# Mutating a nanobody against citrate lyase acyl carrier protein

A phenylalanine, set in a helix beside a glutamate, is the one aromatic residue in a patch of polar and aliphatic side chains on the citrate lyase acyl carrier protein of *Treponema denticola*. This protein is our target, and the binder is a nanobody.

Target sequence: MQIKREAVCGTLQSNDCLVRIVPSEKLELDLKSSVLNEFGAQIKKTVQEVLDEFEVKNAKLFIEDKGALDCTIKARVETALRRANEK

Starting nanobody: QVQLQESGGGLVQAGGSLRLSCAASGYTFSLYAMAWYRQAPGKEREFVAAIQSSGTTNYADSVKGRFTISRDNAKNTVYLQMNSLKPEDTAVYYCAALLRSDYGLDRYWGQGTQVTVSS

Modelled complex:
Amino acid sequence: MQIKREAVCGTLQSNDCLVRIVPSEKLELDLKSSVLNEFGAQIKKTVQEVLDEFEVKNAKLFIEDKGALDCTIKARVETALRRANEK
Amino acid sequence: QVQLQESGGGLVQAGGSLRLSCAASGYTFSLYAMAWYRQAPGKEREFVAAIQSSGTTNYADSVKGRFTISRDNAKNTVYLQMNSLKPEDTAVYYCAALLRSDYGLDRYWGQGTQVTVSS
Repeated sequence: MQIKREAVCGTLQSNDCLVRIVPSEKLELDLKSSVLNEFGAQIKKTVQEVLDEFEVKNAKLFIEDKGALDCTIKARVETALRRANEK
Repeated sequence: QVQLQESGGGLVQAGGSLRLSCAASGYTFSLYAMAWYRQAPGKEREFVAAIQSSGTTNYADSVKGRFTISRDNAKNTVYLQMNSLKPEDTAVYYCAALLRSDYGLDRYWGQGTQVTVSS
């Protein structure tokens, strides 16, 4: 999947996350989370699994997590990726 | 209902090692993440290490490379192997069960075990 434009999905409400994706020369993740210490490695793994599934290589992701469940994080990242791939 | 009991604390010289254990009961241990925190006198309780039910781990920068968290789901036990101990590692170490729900993260604490590192 090629990232063609900036896209956003999610909110900063409790138990949600805000995902912003922009085109980039390489794959980068800027992660903030209210549970970063306890779950940061798992959140990164979840995000990377979605990026691998969609074969994303050239994007910068900004994710601000307010305690979202893994299924919520997956859904927000997927939606943001699809929006960023649209013409 | 969640019950956590730490053990293995004590006095050790700098450069030494200790292994902490935390026995858990009153919930399905294998489904939930576990963590270690510590609190030195006059300071806030701080995160040390976490291990997910999957085995994925995360560490505070101050302990990376020296501490190892592990779990044994058959024994309902989480461990913290502490190597190359420094005087600044002196604290009460707390085991925590991390129960996650749609309403947030609940932390259930053990009683704590004292670790004292002499120079």

Every structure and binding effect described here is predicted by computation, not measured. Numbering runs sequentially along each chain, without an antibody scheme, and all mutations are in the nanobody.

## Y32E/L98F

The starting nanobody has no reliable placement on the target, so its Tyr32 (CDR1) and Leu98 (CDR3) have no assignable partners. With glutamate and phenylalanine there, the modelled interface improves, and this mutant becomes the working design. Glu32 lies against target Phe39, while Phe98 covers target Val35, Glu38 and Phe39. A broad ring plausibly suits this partly hydrophobic surface, though the mutations arrive together.

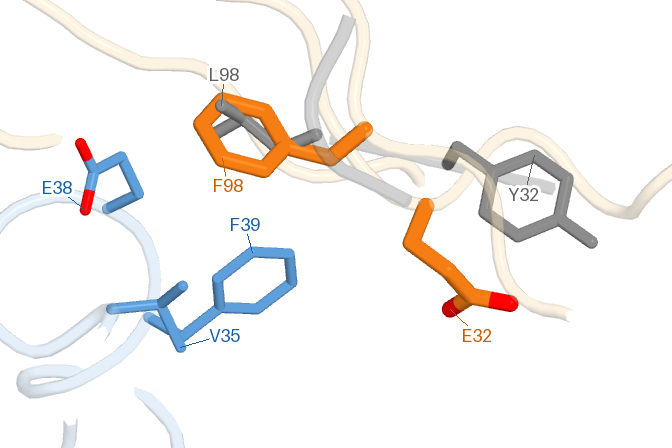
L98F and Y32E by target Val35, Glu38 and Phe39, with the old binder overlaid on the new pose, old side chains gray, new ones orange and target residues blue. In every panel, a dashed line is a polar contact in that particular model; the text goes by what most predictions agree on, which may be fewer bonds.

## E32Y/F98R

Glu32, on target Phe39, returns to tyrosine, and Phe98, on target Val35, Glu38 and Phe39, becomes arginine. Computed binding goes down sharply, and both mutations are dropped. No dependable pose remains, perhaps because a charged group is costly to bury against valine and phenylalanine.

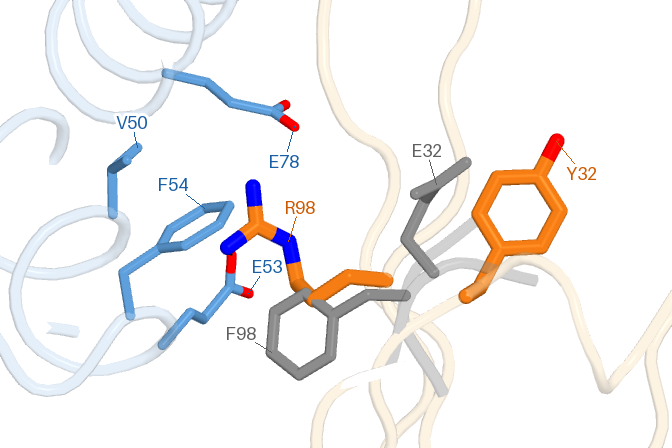
F98R and E32Y with target Val50, Glu53, Phe54 and Glu78, the old binder overlaid on the new pose.

## F98L/G104K

The same Phe98 reverts to leucine, while CDR3 Gly104, which grazes target Ser14 and Asn15, becomes lysine. This mutant is predicted to bind more weakly and is set aside. Its placement is uncertain; losing the ring may contribute, but the lysine's effect cannot be separated.

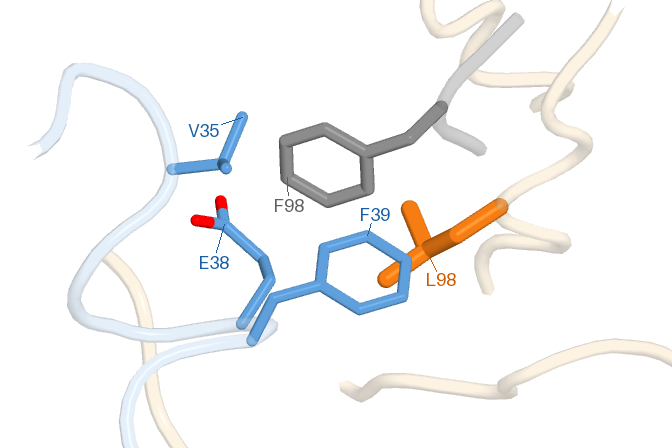
F98L with target Val35, Glu38 and Phe39.

## G104L/L105N

Leucine replaces the lightly engaged Gly104, and asparagine replaces Leu105, which rests on target Val35 and Phe39. The modelled interface deteriorates badly, so the working design stands. The nanobody no longer docks convincingly, possibly because an amide is a poor substitute for leucine on hydrophobic partners.

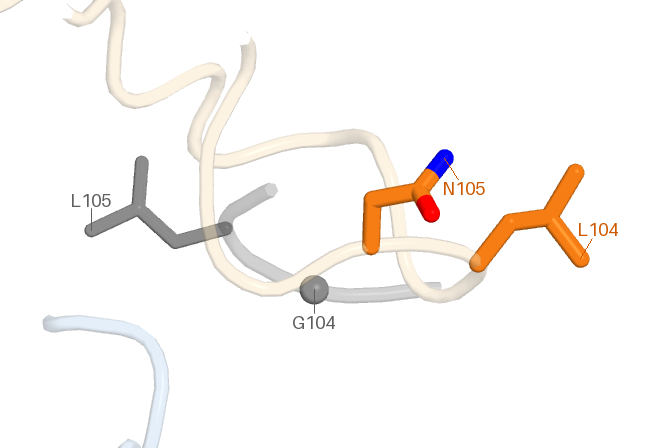
L105N and G104L, the old binder overlaid on the new pose, with no target residue near enough to draw.

## E32Y/F98L/D106S

Glu32 and Phe98, both on target Phe39, revert together, and CDR3 Asp106, without a lasting contact, becomes serine. Computed binding goes down slightly, and the mutant is not kept.

Tyr32 and Ser106 have no steady partner, and Leu98 reaches target Glu38 and Phe39 but not Val35. Nanobody Leu105 also leaves Val35, and Arg100 loses its hydrogen bond to target Asn15. New packing may partly compensate: nanobody Gln52, Thr56 and Arg100 meet target Gln42, Ala41 and Phe39, respectively.

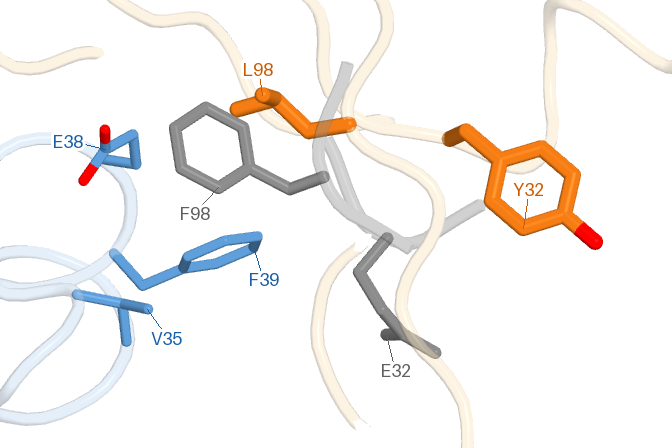
F98L and E32Y with target Val35, Glu38 and Phe39.

## E32Y/T56S

Tyrosine again replaces Glu32 on target Phe39, and CDR2 Thr56, hydrogen-bonded to target Gln42, becomes serine. Computed binding is essentially unchanged, and the working design stays. Tyr32 makes no persistent contact, Ser56 only brushes Gln42, and nanobody Leu105 leaves target Val35 and Phe39. This tolerance suggests, without proving it, that Glu32 contributed little to the first gain.

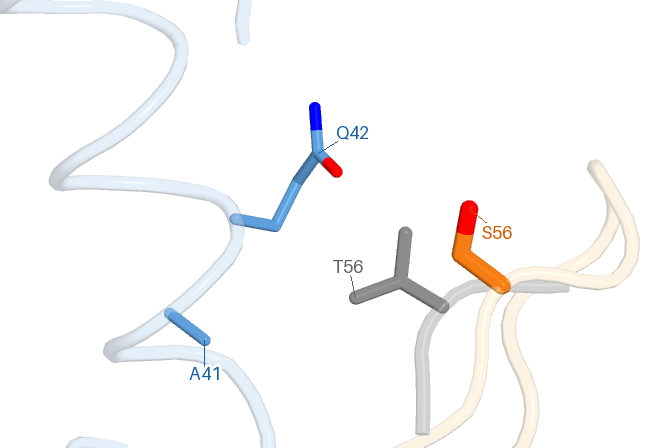
T56S with target Ala41 and Gln42.

## L99R/S101T/G104K

In CDR3, Leu99 has no steady partner, Ser101 makes a backbone hydrogen bond to target Asn15, and Gly104 skims target Ser14 and Asn15. Changing them to arginine, threonine and lysine is predicted to strengthen binding slightly, and all three are carried forward.

Arg99 remains unengaged, while Thr101 and Lys104 just reach target Leu69 and Asn15, respectively. Nanobody Arg100 loses hydrogen bonds to target Asn15 and the Gly67 backbone, and nanobody Arg107 loses its salt bridge to target Glu38. These contacts do not explain the gain.

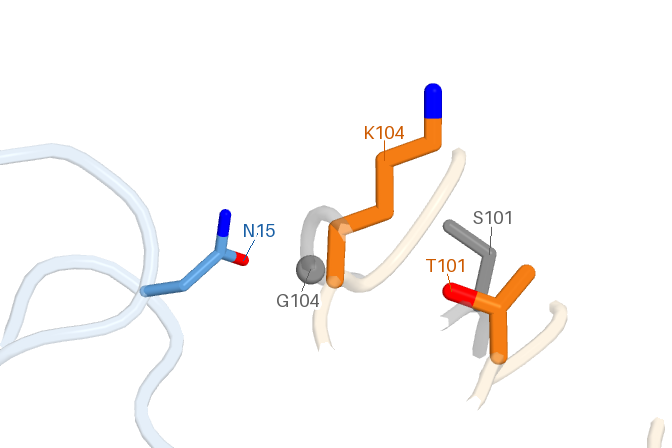
G104K and S101T with target Asn15, the old binder overlaid on the new pose.

## A35H/N58H/Y103Q

Histidines replace CDR1 Ala35, marginally touching target Glu38, and CDR2 Asn58, hydrogen-bonded to the target Asn37 backbone. CDR3 Tyr103, grazing target Asn15 and Leu69, becomes glutamine. The mutant is predicted to bind far more weakly and is discarded. It has no settled pose; the histidines may crowd the helix, but no single mutation can be blamed.

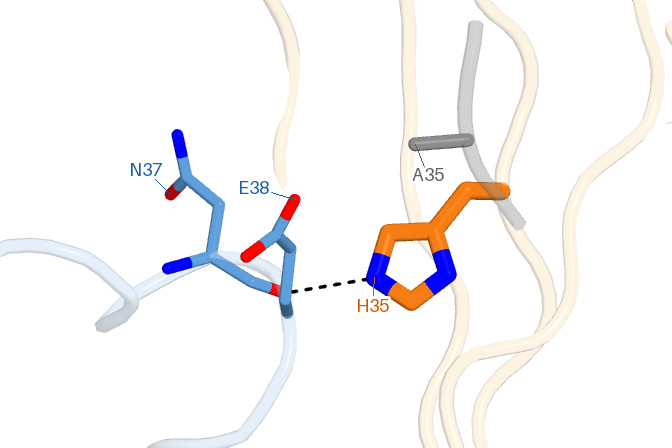
A35H with target Asn37 and Glu38.

## S53R/D102Y/Y103D

CDR2 Ser53, with no stable contact, becomes arginine. CDR3 Asp102 and Tyr103 swap side chains; both lightly touch target Leu69, and Tyr103 also target Asn15. Computed binding goes up, giving a new working design.

Arg53 stays unengaged and Tyr102 peripheral, but Asp103 now sits against Leu69. Nanobody Arg100 gains hydrogen bonds to the backbone of target Gly67 and Ala68, so the mutations may act together by seating CDR3 better against this loop.

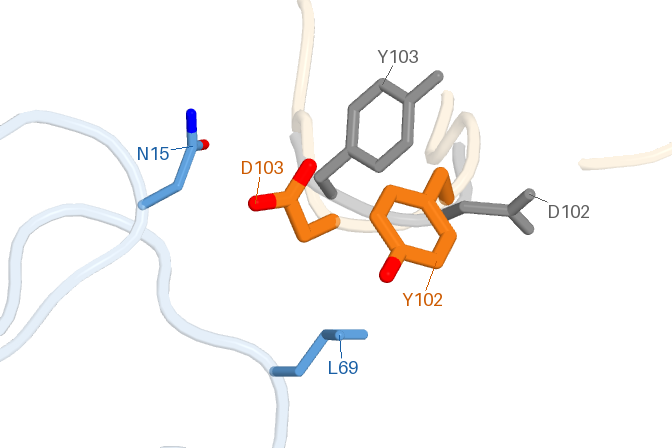
Y103D and D102Y with target Asn15 and Leu69.

## Q52N

CDR2 Gln52, hydrogen-bonded to the backbone of target Glu38, is shortened by one methylene. The modelled interface improves, and Asn52 joins the working design. Its hydrogen bond goes to target Gln42, and nanobody Ala35 now nestles against Glu38. The shorter amide probably allows a closer fit to the helix.

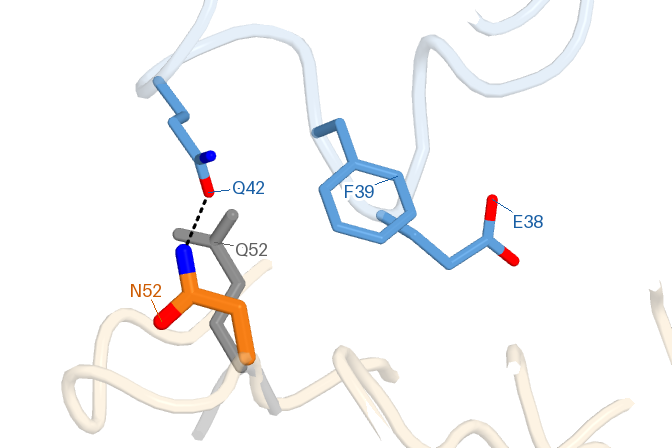
Q52N with target Glu38, Phe39 and Gln42.

## R100N/Y102F/D103Q

Arg100, which bonds to the target backbone at Gly67 and Ala68 and leans on Leu69, becomes asparagine. Nanobody Tyr102, brushing Leu69, becomes phenylalanine, and Asp103, packed against it, glutamine. Computed binding goes down steeply, and none is retained.

All three make only glancing contacts. The nanobody also loses Ala35 packing on target Glu38, the Asn52 bond to target Gln42 and Phe98 packing on target Val35. Asparagine likely lacks the reach to hold the loop, though the other mutations may share responsibility.

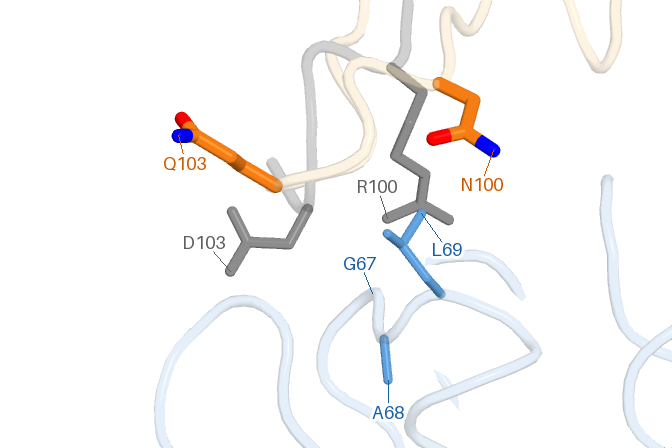
R100N and D103Q with target Gly67, Ala68 and Leu69.

## N58Y

Tyrosine replaces Asn58, the CDR2 hydrogen-bond partner of the target Asn37 backbone. This is predicted to weaken binding greatly, so asparagine stays. No credible pose survives, suggesting that this spot needs a compact amide and accommodates rings poorly, consistent with the earlier histidine mutant.

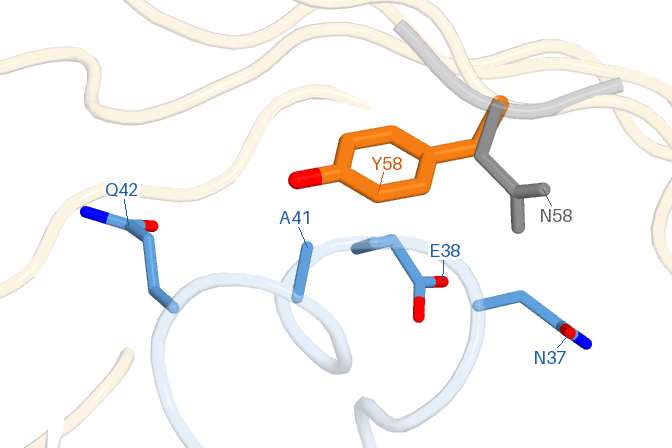
N58Y with target Asn37, Glu38, Ala41 and Gln42.

## L105H

Leu105, now lying on target Val35 with a backbone hydrogen bond to target Asn15, becomes histidine. The modelled interface deteriorates severely, and leucine is kept. Docking becomes unreliable. Since histidine offers the same backbone, the likely cause is its polarity or shape, echoing the mutant with asparagine here.

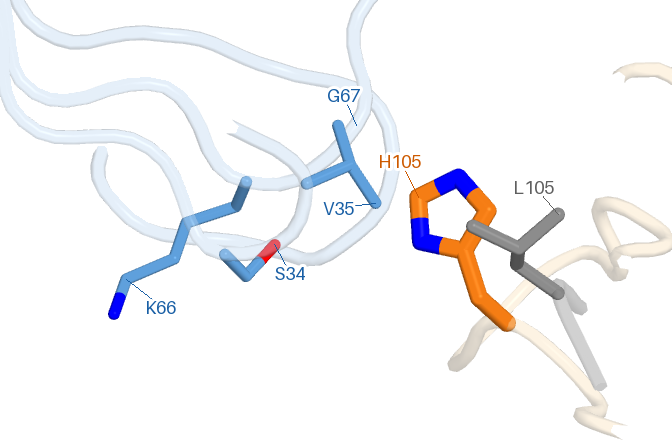
L105H with target Ser34, Val35, Lys66 and Gly67, the old binder overlaid on the new pose.

## A35Y/R107I

Ala35, against target Glu38, grows to tyrosine, and CDR3 Arg107, hydrogen-bonded to the target Ser34 backbone, becomes isoleucine. The mutant is predicted to bind much more weakly and is left behind. Its pose is unresolved. Tyrosine may be too large, and isoleucine's side chain cannot donate a hydrogen bond; either could matter.

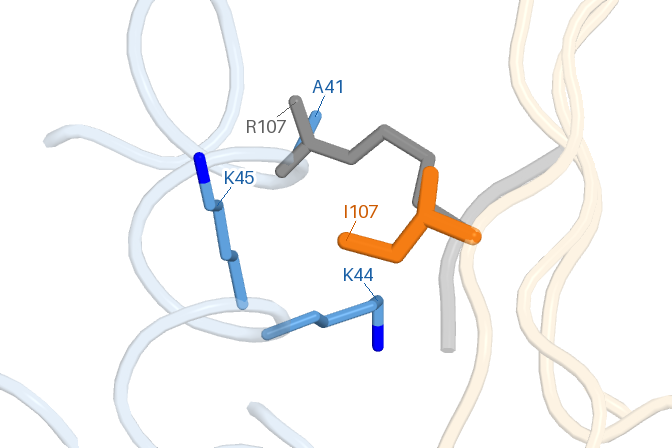
R107I with target Ala41, Lys44 and Lys45, the old binder overlaid on the new pose.

## A33G/R100Q/D103Q

CDR1 Ala33, tucked against target Glu38 and Phe39, becomes glycine. Glutamines replace Arg100 and Asp103, which engage the target loop from Gly67 to Leu69. Computed binding goes down by a wide margin, leaving the working design unchanged. No trustworthy placement emerges. Losing the arginine and aspartate may again release the loop, although the missing methyl could also count.

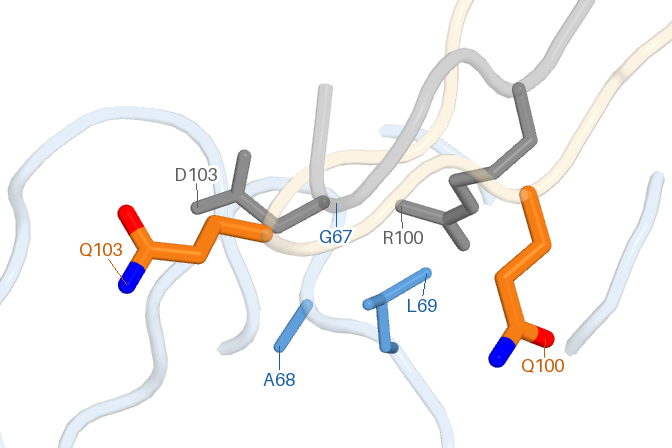
R100Q and D103Q with target Gly67, Ala68 and Leu69.

## Y32E/Q52N/S53R/L98F/L99R/S101T/D102Y/Y103D/G104K

The best design overall is the one reached with Q52N. It is predicted to bind far more tightly than the start, though confidence in its interface is only moderate.

Final nanobody: QVQLQESGGGLVQAGGSLRLSCAASGYTFSLEAMAWYRQAPGKEREFVAAINRSGTTNYADSVKGRFTISRDNAKNTVYLQMNSLKPEDTAVYYCAAFRRTYDKLDRYWGQGTQVTVSS

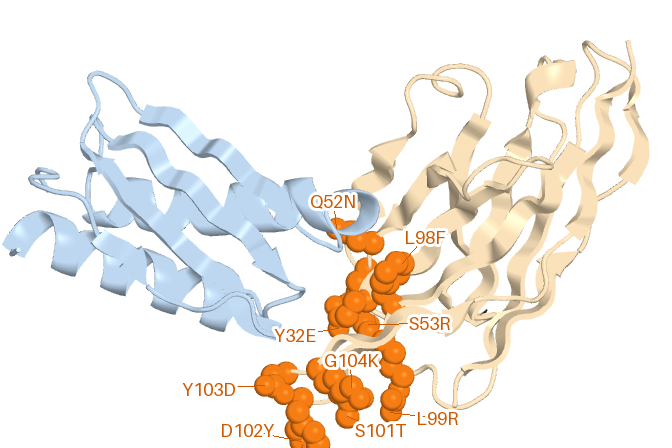
The final complex, with the target pale blue, the nanobody pale orange and side chains that differ from the start as orange spheres.

Around target Val35 and Phe39, the predictions favor hydrophobic side chains: an aromatic at nanobody position 98 and leucine at 105. Target Glu38 is met by the nanobody's small Ala33, Ala35 and Ala50 and a hydrogen bond from framework Tyr37, while framework Phe47 rests on target Asn37. Short amides are favored at nanobody positions 52 and 58, bonding to target Gln42 and the Asn37 backbone. Long donors, nanobody Arg100 and Arg107, reach the backbone of the target's loops, and nanobody Asp103 lies on target Leu69, although none of these three is tested alone.

The predictions argue most directly against tyrosine at nanobody position 58 and histidine at 105. Less certainly, because the evidence comes from combined mutations, they disfavor charge at 98, bulk at 35, and shortening Arg100 while replacing Asp103.